Biochemist: The target is a DUF6941 family protein from Roseobacteraceae: MNSEAYGTTLFCDDIRNENNGKLILVGCYTNEMNFSGPAPGMLPTFAALVNLRVPRDVEFSKIKLVVVKQLTSEREEIFKTEIEVTKEQREQAFSAVEHEKPEDQILAMTFPLSWTPLPIKEEGLIKVRAYLDDKIKLRLGALKINFPKADIEAESAAQT

The starting nanobody is: QVQLVESGGGLVQAGGTLKLSCAASGSNTILGNAAWYRQAPGKQRELVASIIFDTLINYADSVKGRFTISKDNAENTLYLRMNSLKPEDTAVYYCKAEDFPSGGATDYWGQGTQVTVSS

Modelled complex:
Amino acid sequence: MNSEAYGTTLFCDDIRNENNGKLILVGCYTNEMNFSGPAPGMLPTFAALVNLRVPRDVEFSKIKLVVVKQLTSEREEIFKTEIEVTKEQREQAFSAVEHEKPEDQILAMTFPLSWTPLPIKEEGLIKVRAYLDDKIKLRLGALKINFPKADIEAESAAQT
Amino acid sequence: QVQLVESGGGLVQAGGTLKLSCAASGSNTILGNAAWYRQAPGKQRELVASIIFDTLINYADSVKGRFTISKDNAENTLYLRMNSLKPEDTAVYYCKAEDFPSGGATDYWGQGTQVTVSS
């Protein structure tokens, strides 16, 4: 059975450090962010905890991580990083899990990202994508952004 | 704005140990990609060690097995523990950090700390 890279993103308002090295995630979203007022909006803080997991038998020499604000009228990369990874670096990272069964030897990478502030001018999605060697695309999560909709009953009554 | 302050340099005899620190301030973000560089008199600044995404560590060949890079996210501090020091390790050591929230586009450098290894 082929191993695959995978990962997750948890979207929240803020990421904080505890004194013991643990993280505190404040104001976590599930699948949607709903603004209470009309567009445009602005998030005073916004954060994403991105976890990327790469099994040892998945070959790669480059990692790209991108966070995209995909709105109705525009697309903007609000974070991008690209790292070349040598064979020696990859093997050194896997040395930390060399005692595990081969199928459990997984390179774990964590990206705590934040924005202060993040403008959101219209409805859309915030997407997190990773690429290994520009060809293996990983969909690491998305957050839907909503603004209040016009009252449909009030609109219908006015048209009658 | 991020400010980086190195400390822990000094004079040490060959075979000795030093621990350098680089404290980051002026940001609420966890230190992103971070590294130590050094520059000996009359030489180009060279990479000593780097830590990327808290996982990918690189060392210059000349320091492998003797130096250890680490960071403390709670204290926003980068460390370089230097064991088995040699006279050729004599240099000004600089820390460098990237600011994750801005997409890593801005590099910040410390002012440097002198390390002198005597025979």
């Amino acid at each position: 059975m082929n191993s695959e890279a995978y990962g997750t993103t948890l979207f929240c308002d803020d990421i904080r450090n505890e004194n013991n090295g643990k993280l505190i995630l404040v104001g976590c979203y599930t699948n949607e962010m709903n603004f209470s007022g009309p567009a445009p909006g602005m998030l005073p803080t916004f954060a994403a905890l991105v976890n990327l997991r790469v099994p040892r038998d998945v070959e790669f020499s480059k990692i790209k991580l991108v966070v995209v604000k995909q709105l109705t009228s525009e697309r903007e990369e609000i974070f991008k990083t690209e790292i070349e990874v040598t064979k020696e670096q990859r093997e050194q990272a896997f040395s930390a899990v060399e005692h595990e069964k081969p199928e459990d030897q997984i390179l774990a990478m964590t990206f705590p990202l934040s924005w202060t502030p993040l403008p959101i001018k219209e409805e859309g999605l915030i997407k997190v994508r990773a690429y290994l060697d520009d060809k293996i695309k990983l969909r690491l999560g998305a957050l839907k952004i909503n603004f209040p909709k016009a009252d449909i009953e009030a609109e219908s009554a006015a048209q009658t | 704005q991020v400010q980086l302050v190195e400390s822990g340099g000094g004079l040490v005899q060959a075979g000795g140990t030093l621990k350098l620190s680089c404290a980051a301030s002026g940001s609420n973000t966890i230190l992103g990609n971070a590294a130590w560089y050094r520059q000996a008199p009359g030489k180009q600044r060279e990479l000593v060690a780097s830590i990327i995404f808290d996982t990918l560590i690189n060392y210059a060949d000349s320091v492998k097995g003797r130096f250890t890079i680490s960071k403390d996210n709670a204290e926003n501090t980068l460390y370089l523990r230097m064991n088995s020091l040699k006279p050729e390790d004599t240099a000004v050591y600089y820390c460098k950090a990237e600011d994750f929230p801005s997409g890593g586009a801005t590099d910040y450098w410390g002012q440097g700390t002198q390390v002198t290894v005597s025979s």

Structural biologist: None of these binders has been made or assayed; structures and outcomes alike are predictions.

Biochemist: Numbering each chain sequentially, what happens with isoleucine in place of the binder's Thr29, valine in place of Ile30, serine in place of Leu56 and aspartate in place of Gly103?

Structural biologist: Predicted affinity falls. The mutations span all three binding loops, but neither design docks reliably, so contacts cannot explain it. The start remains the running best.

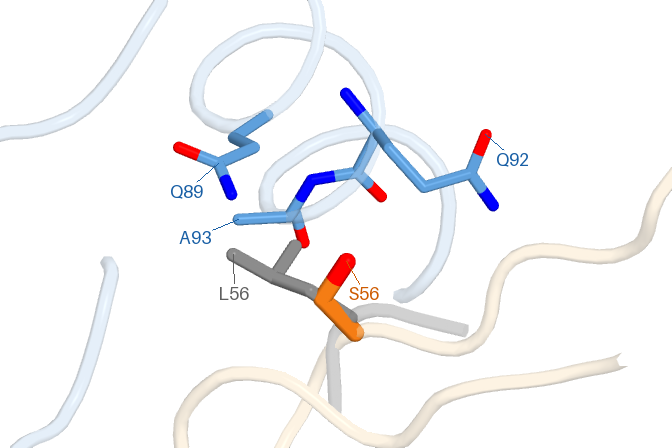
Serine in place of Leu56 near target Gln89, Gln92 and Ala93, with the overlaid old side chain gray, the new orange and target residues blue. Each close-up shows one of several predicted models, with close polar atoms joined by dashes; a bond that most other predictions lack is treated as absent in the text.

Biochemist: And aspartate in place of Ile57 with glutamine in place of Tyr59, in CDR2?

Structural biologist: That candidate is inferior by the score, again without a dependable pose to interpret.

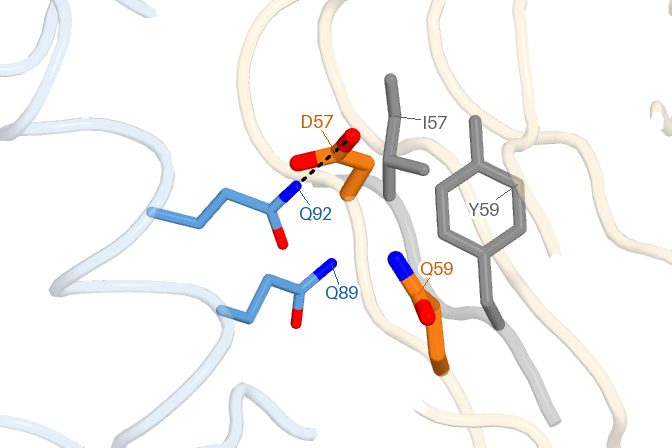
Aspartate in place of Ile57 and glutamine in place of Tyr59, near target Gln89 and Gln92.

Biochemist: What about tyrosine in place of Thr29, asparagine in place of Gly32, valine in place of Thr55 and asparagine in place of Ser102?

Structural biologist: Predicted affinity rises, and a credible pose emerges. In CDR1, Tyr29 and Asn32 rest against target Pro112. In CDR2, Val55 has a methyl where threonine had a hydroxyl, plausibly suiting its nonpolar partners, target Leu107 and Met109. In CDR3, Asn102 hydrogen-bonds to the backbone of target Ser114 and Thr116. All four carry forward, their separate contributions unknown.

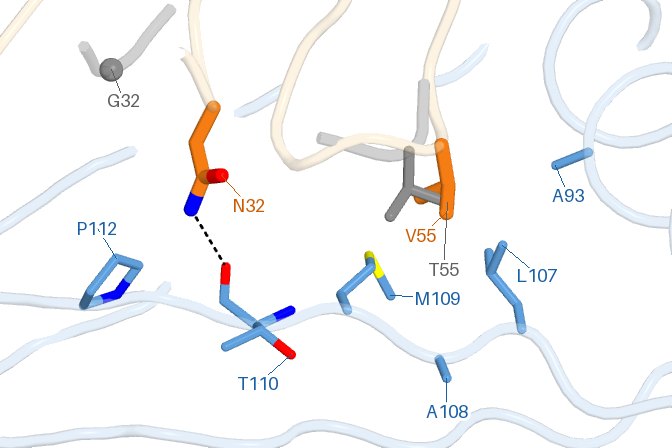
Valine in place of Thr55 and asparagine in place of Gly32, near target Leu107, Met109 and Pro112.

Biochemist: Next, serine in place of Asn28, tyrosine in place of Phe53, asparagine in place of Ile57 and valine in place of Asn58?

Structural biologist: The modelled interaction gets much weaker, and the pose becomes uncertain. Binder Phe53 lay against target Ile83 and Phe111, where an added hydroxyl may be costly to bury, though nothing isolates that mutation.

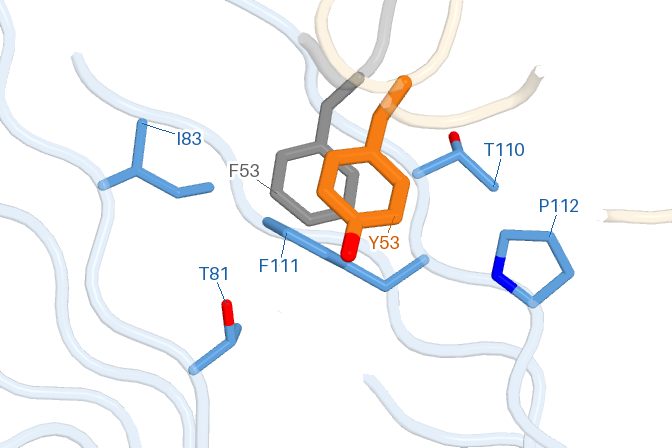
Tyrosine in place of Phe53, near target Ile83 and Phe111.

Biochemist: Phenylalanine in place of Tyr29, glutamine in place of Leu56, isoleucine in place of Phe100 and leucine in place of Pro101?

Structural biologist: Together they are predicted to be very damaging, leaving no reliable pose. Binder Leu56 met target Val85, and binder Phe100 met target Phe79. A polar amide and a branched chain may replace those nonpolar and aromatic contacts poorly.

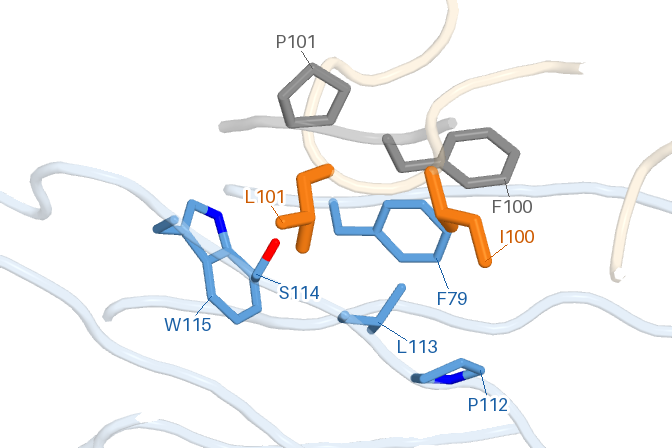
Leucine in place of Pro101 and isoleucine in place of Phe100, overlaid on the earlier pose near target Phe79 and Ser114.

Biochemist: How about leucine in place of Ile30, histidine in place of Leu56, serine in place of Asn58 and glutamine in place of Asn102?

Structural biologist: Predicted affinity falls steeply, and docking is doubtful. Polar histidine may suit target Val85 less than leucine did, and the longer glutamine might disturb the bond to target Thr116.

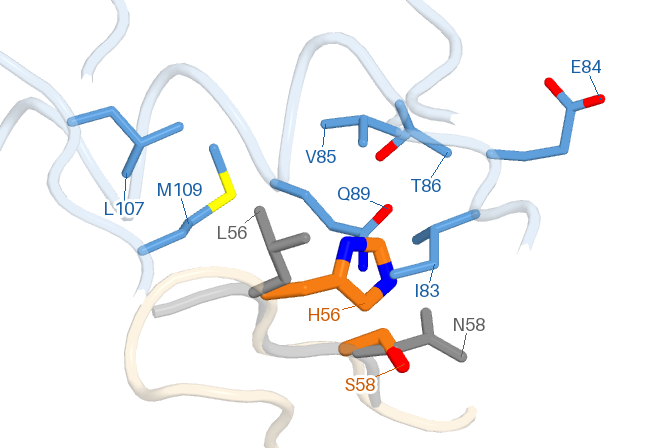
Histidine in place of Leu56 and serine in place of Asn58, overlaid on the earlier pose near target Val85 and Gln89.

Biochemist: Leucine in place of Tyr29, asparagine in place of Ile57, tryptophan in place of Asn58 and aspartate in place of Asn102?

Structural biologist: This candidate is far inferior by the score and cannot be placed confidently. It removes the ring against target Pro112 and the isoleucine against target Gln92; either might matter.

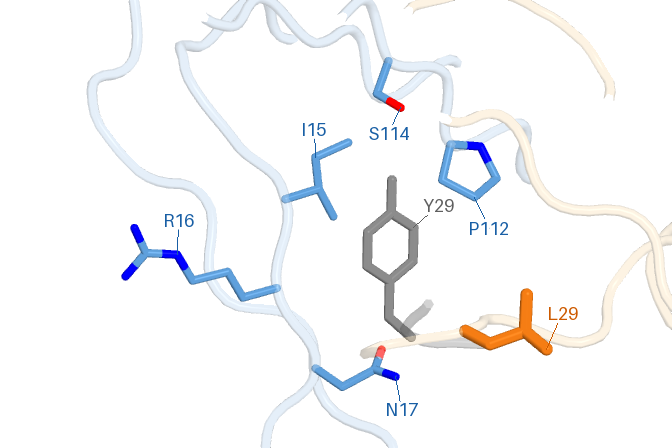
Leucine in place of Tyr29, overlaid on the earlier pose near target Ile15 and Pro112.

Biochemist: Then proline in place of Ile30, tyrosine in place of Leu56, glutamine in place of Ile57 and lysine in place of Gly103?

Structural biologist: They are expected to reduce affinity greatly. Binder Gly103 grazed target Ile78, Phe79 and Trp115, so lysine may lack room, but no trustworthy pose confirms that.

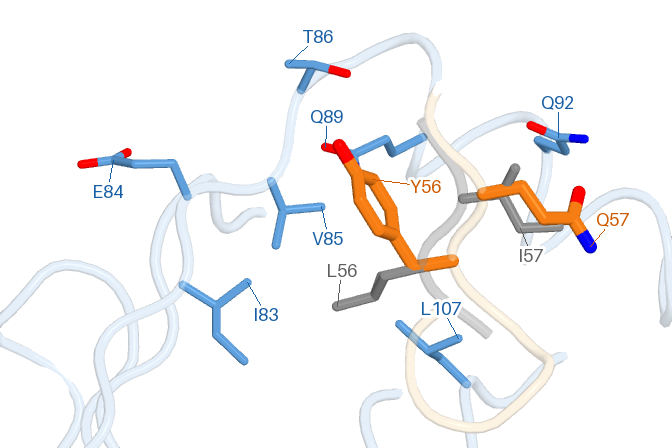
Tyrosine in place of Leu56 and glutamine in place of Ile57, overlaid on the earlier pose near target Val85 and Gln92.

Biochemist: Glutamate in place of Tyr29, valine in place of Ile52, leucine in place of Phe53 and arginine in place of Phe100?

Structural biologist: The modelled interaction gets far weaker, with no settled pose. Charges replace the rings that met target Pro112 and Phe79, probably a poor match for those nonpolar surfaces.

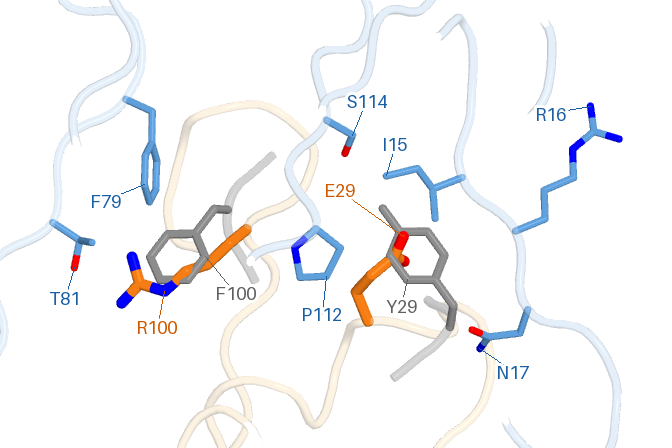
Glutamate in place of Tyr29 and arginine in place of Phe100, overlaid on the earlier pose near target Phe79 and Pro112.

Biochemist: What about leucine in place of Phe53 with valine in place of Pro101?

Structural biologist: Predicted affinity rises sharply, giving a new running best. Leu53 keeps target Ile83 and Phe111 and adds Met109, which binder Val55 releases; binder Asn32 loosens from target Pro112. Val101 only brushes target Ser114, as proline did, but neighbouring Phe100 gains a backbone hydrogen bond with that serine. Removing proline may let CDR3 align with the target strand, though neither mutation appears alone.

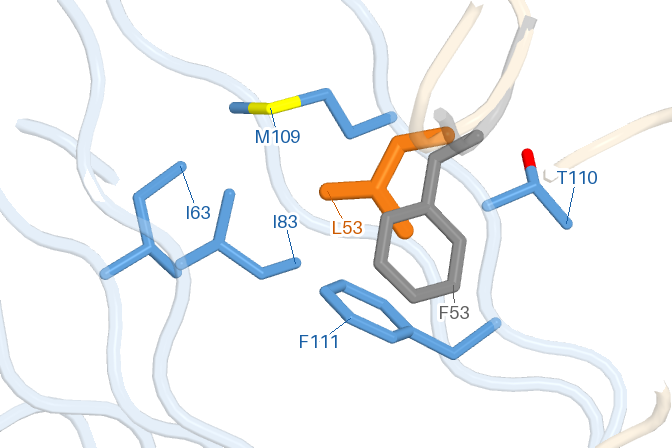
Leucine in place of Phe53, near target Ile83, Met109 and Phe111.

Biochemist: Tryptophan in place of Tyr29 and leucine in place of Asn102?

Structural biologist: The pair is predicted to be damaging. Tyr29 lay against target Ile15, Leu23 and Pro112 and bonded to Arg16's backbone; tryptophan merely skims target Asn17. Leu102 reaches target Trp115 but loses the Thr116 hydrogen bond, which its nonpolar side chain cannot make.

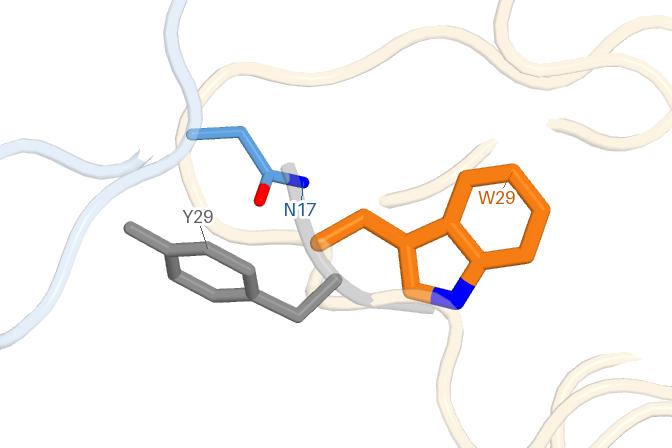
Tryptophan in place of Tyr29 near target Asn17, with the old binder overlaid.

Biochemist: And tryptophan in place of Tyr29, lysine in place of Asn32, phenylalanine in place of Asn102 and tyrosine in place of Gly103?

Structural biologist: Predicted affinity falls a long way. Tryptophan preserves the nonpolar contacts here, and Lys32 meets target Pro112, but hydrogen bonds to target Arg16, Ser114 and Thr116 disappear. Extra bulk apparently cannot compensate.

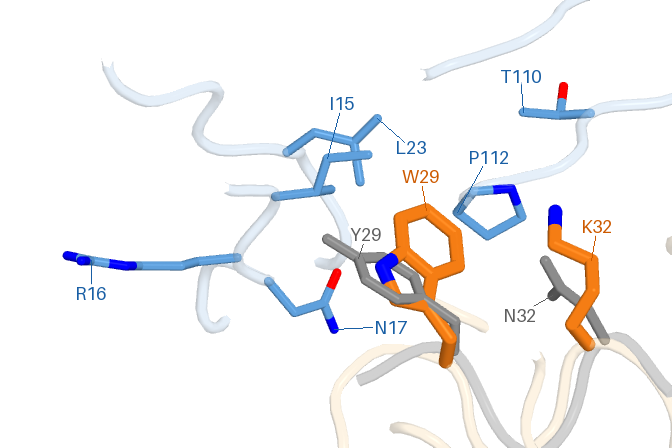
Tryptophan in place of Tyr29 and lysine in place of Asn32, near target Ile15, Leu23 and Pro112.

Biochemist: Valine in place of Asp99, in CDR3?

Structural biologist: It is predicted to be advantageous and carries forward. Neither residue touches the target consistently, so the effect seems indirect. Binder Ile30 takes over target Leu23 and Pro112 from Tyr29, which also leaves target Ile15 and hydrogen-bonds through its backbone to target Asn17.

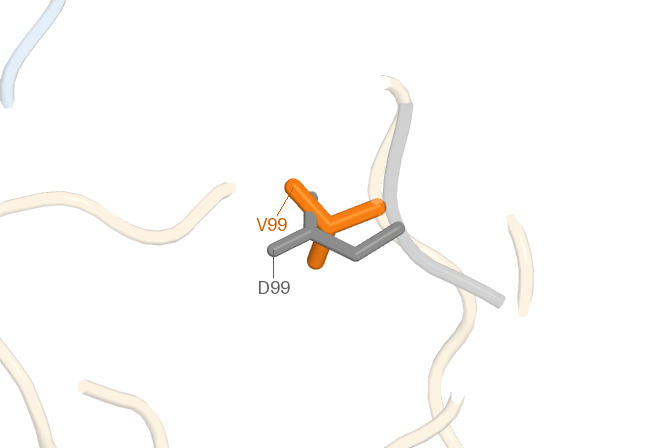
Valine in place of Asp99, with no target residue close enough to draw.

Biochemist: Isoleucine in place of Leu31, serine in place of Asn33 and alanine in place of Asp107?

Structural biologist: The modelled interaction gets stronger, making this the running best. None holds a lasting target contact, so they may reshape CDR1 and CDR3. Binder Ile30 gains target Arg16 and Asn17, and Phe100 gains target Thr81, although Asn32 loses a bond to target Thr110 and Val55 a contact with target Met109.

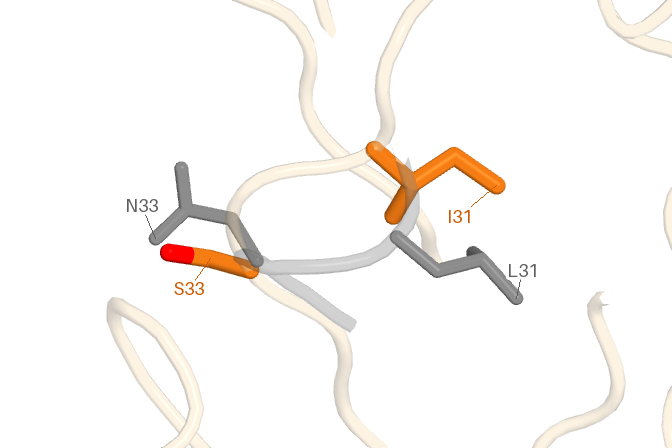
Isoleucine in place of Leu31 and serine in place of Asn33, with no target residue close enough to draw.

Biochemist: Glutamate in place of Ser27, tyrosine in place of Ile30, isoleucine in place of Phe100 and phenylalanine in place of Asn102?

Structural biologist: That candidate is much inferior by the score and lacks a convincing pose. Binder Ile30 and Phe100 both fitted against broad patches, and replacing them alongside hydrogen-bonding Asn102 probably disrupts several anchors.

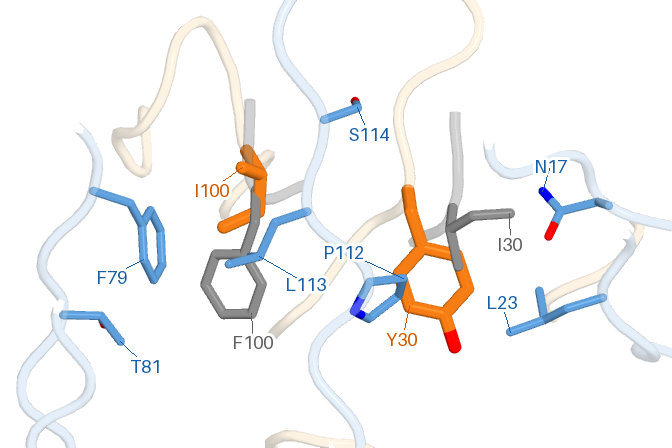
Isoleucine in place of Phe100 and tyrosine in place of Ile30, near target Leu23, Phe79 and Pro112.

Biochemist: Asparagine in place of Tyr29 with alanine in place of Phe100?

Structural biologist: They are expected to reduce affinity markedly. Alanine keeps target Phe79 and the Ser114 backbone bond but loses Thr81, Phe111, Pro112 and Leu113, suggesting the ring's reach matters. Binder Asn29 only grazes target Asn17, and binder Ile52 and Leu53 leave target Ile83.

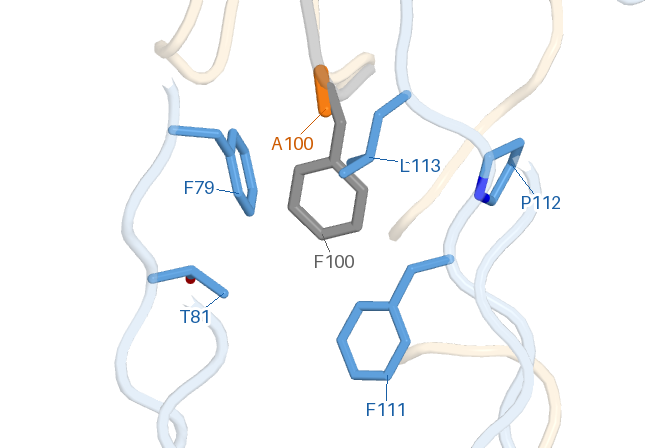
Alanine in place of Phe100, near target Phe79, Thr81 and Phe111.

Biochemist: Phenylalanine in place of Val55, tryptophan in place of Gly103 and alanine in place of Gly104?

Structural biologist: Predicted affinity falls heavily. Phe55 adds target Ala93 and Met109, and Trp103 leans on target Ile78 and Leu118. However, glycine's backbone bonds with target Ile78 and Lys80 vanish, and binder Phe100 loses target Thr81 and Pro112, seemingly outweighing the gains.

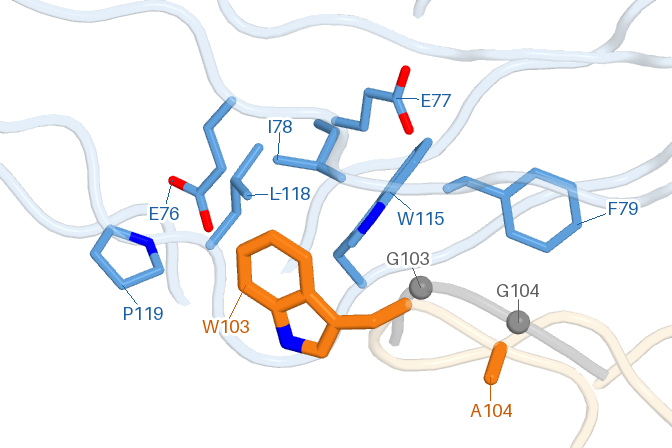
Tryptophan in place of Gly103 and alanine in place of Gly104, near target Ile78, Phe79 and Leu118.

Biochemist: Isoleucine in place of Val55, tyrosine in place of Val101, serine in place of Asn102 and methionine in place of Gly103?

Structural biologist: The modelled interaction gets weaker. Ile55 adds target Met109, Tyr101 takes over bonding to target Thr116, and Ser102 bonds to target Ser114 and Trp115. Met103 keeps the backbone bond with target Lys80 but loses that with Ile78, perhaps contributing to the decline.

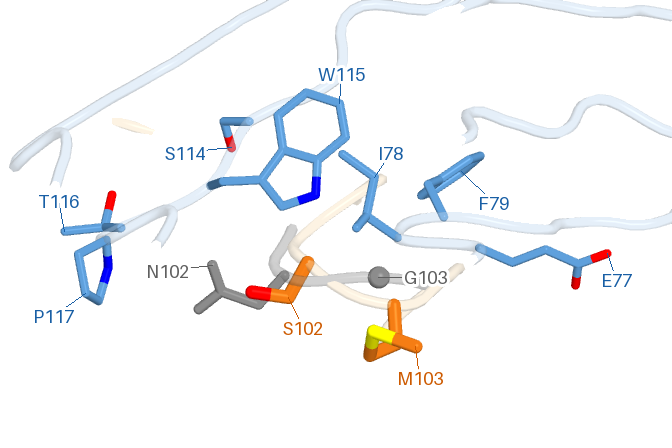
Serine in place of Asn102 and methionine in place of Gly103, near target Ile78, Ser114 and Trp115.

Biochemist: Which design is best overall?

Structural biologist: The one carrying Tyr29, Ile31, Asn32, Ser33, Leu53, Val55, Val99, Val101, Asn102 and Ala107, far superior to the start by the score and confidently docked: QVQLVESGGGLVQAGGTLKLSCAASGSNYIINSAAWYRQAPGKQRELVASIILDVLINYADSVKGRFTISKDNAENTLYLRMNSLKPEDTAVYYCKAEVFVNGGATAYWGQGTQVTVSS

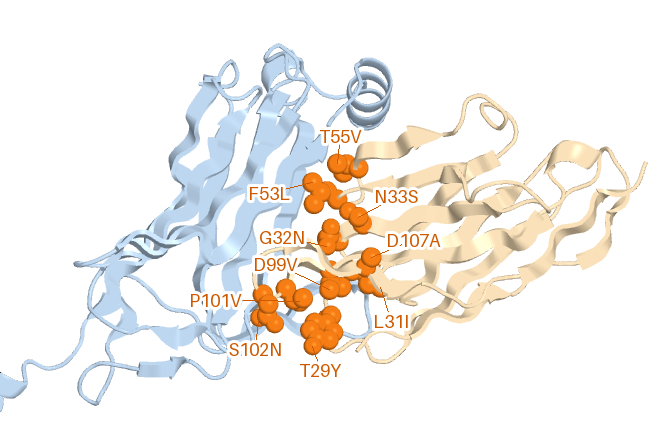
The final complex, target pale blue and binder pale orange, with side chains differing from the start as orange spheres.

Biochemist: What does this target want from a binder?

Structural biologist: The predictions favor a CDR3 that pairs with the target's backbone: aromatic Phe100 against the patch around target Phe79 and Phe111, polar Asn102 bonding to target Ser114 and Thr116, and tiny Gly103 alongside target Ile78 and Lys80.

Elsewhere they favor moderately sized aliphatic side chains: Ile30 against target Leu23 and Pro112, Ile52 and Leu53 at target Ile83, Val55 at target Leu107, Leu56 at target Val85 and Ile57 at target Gln92.

They argue against replacing the binder's Tyr29 or Phe100, adding bulk at 103, or putting hydrophobic residues at 102 and polar ones at 56 or 57. Those mutations came in groups, so each preference remains an inference.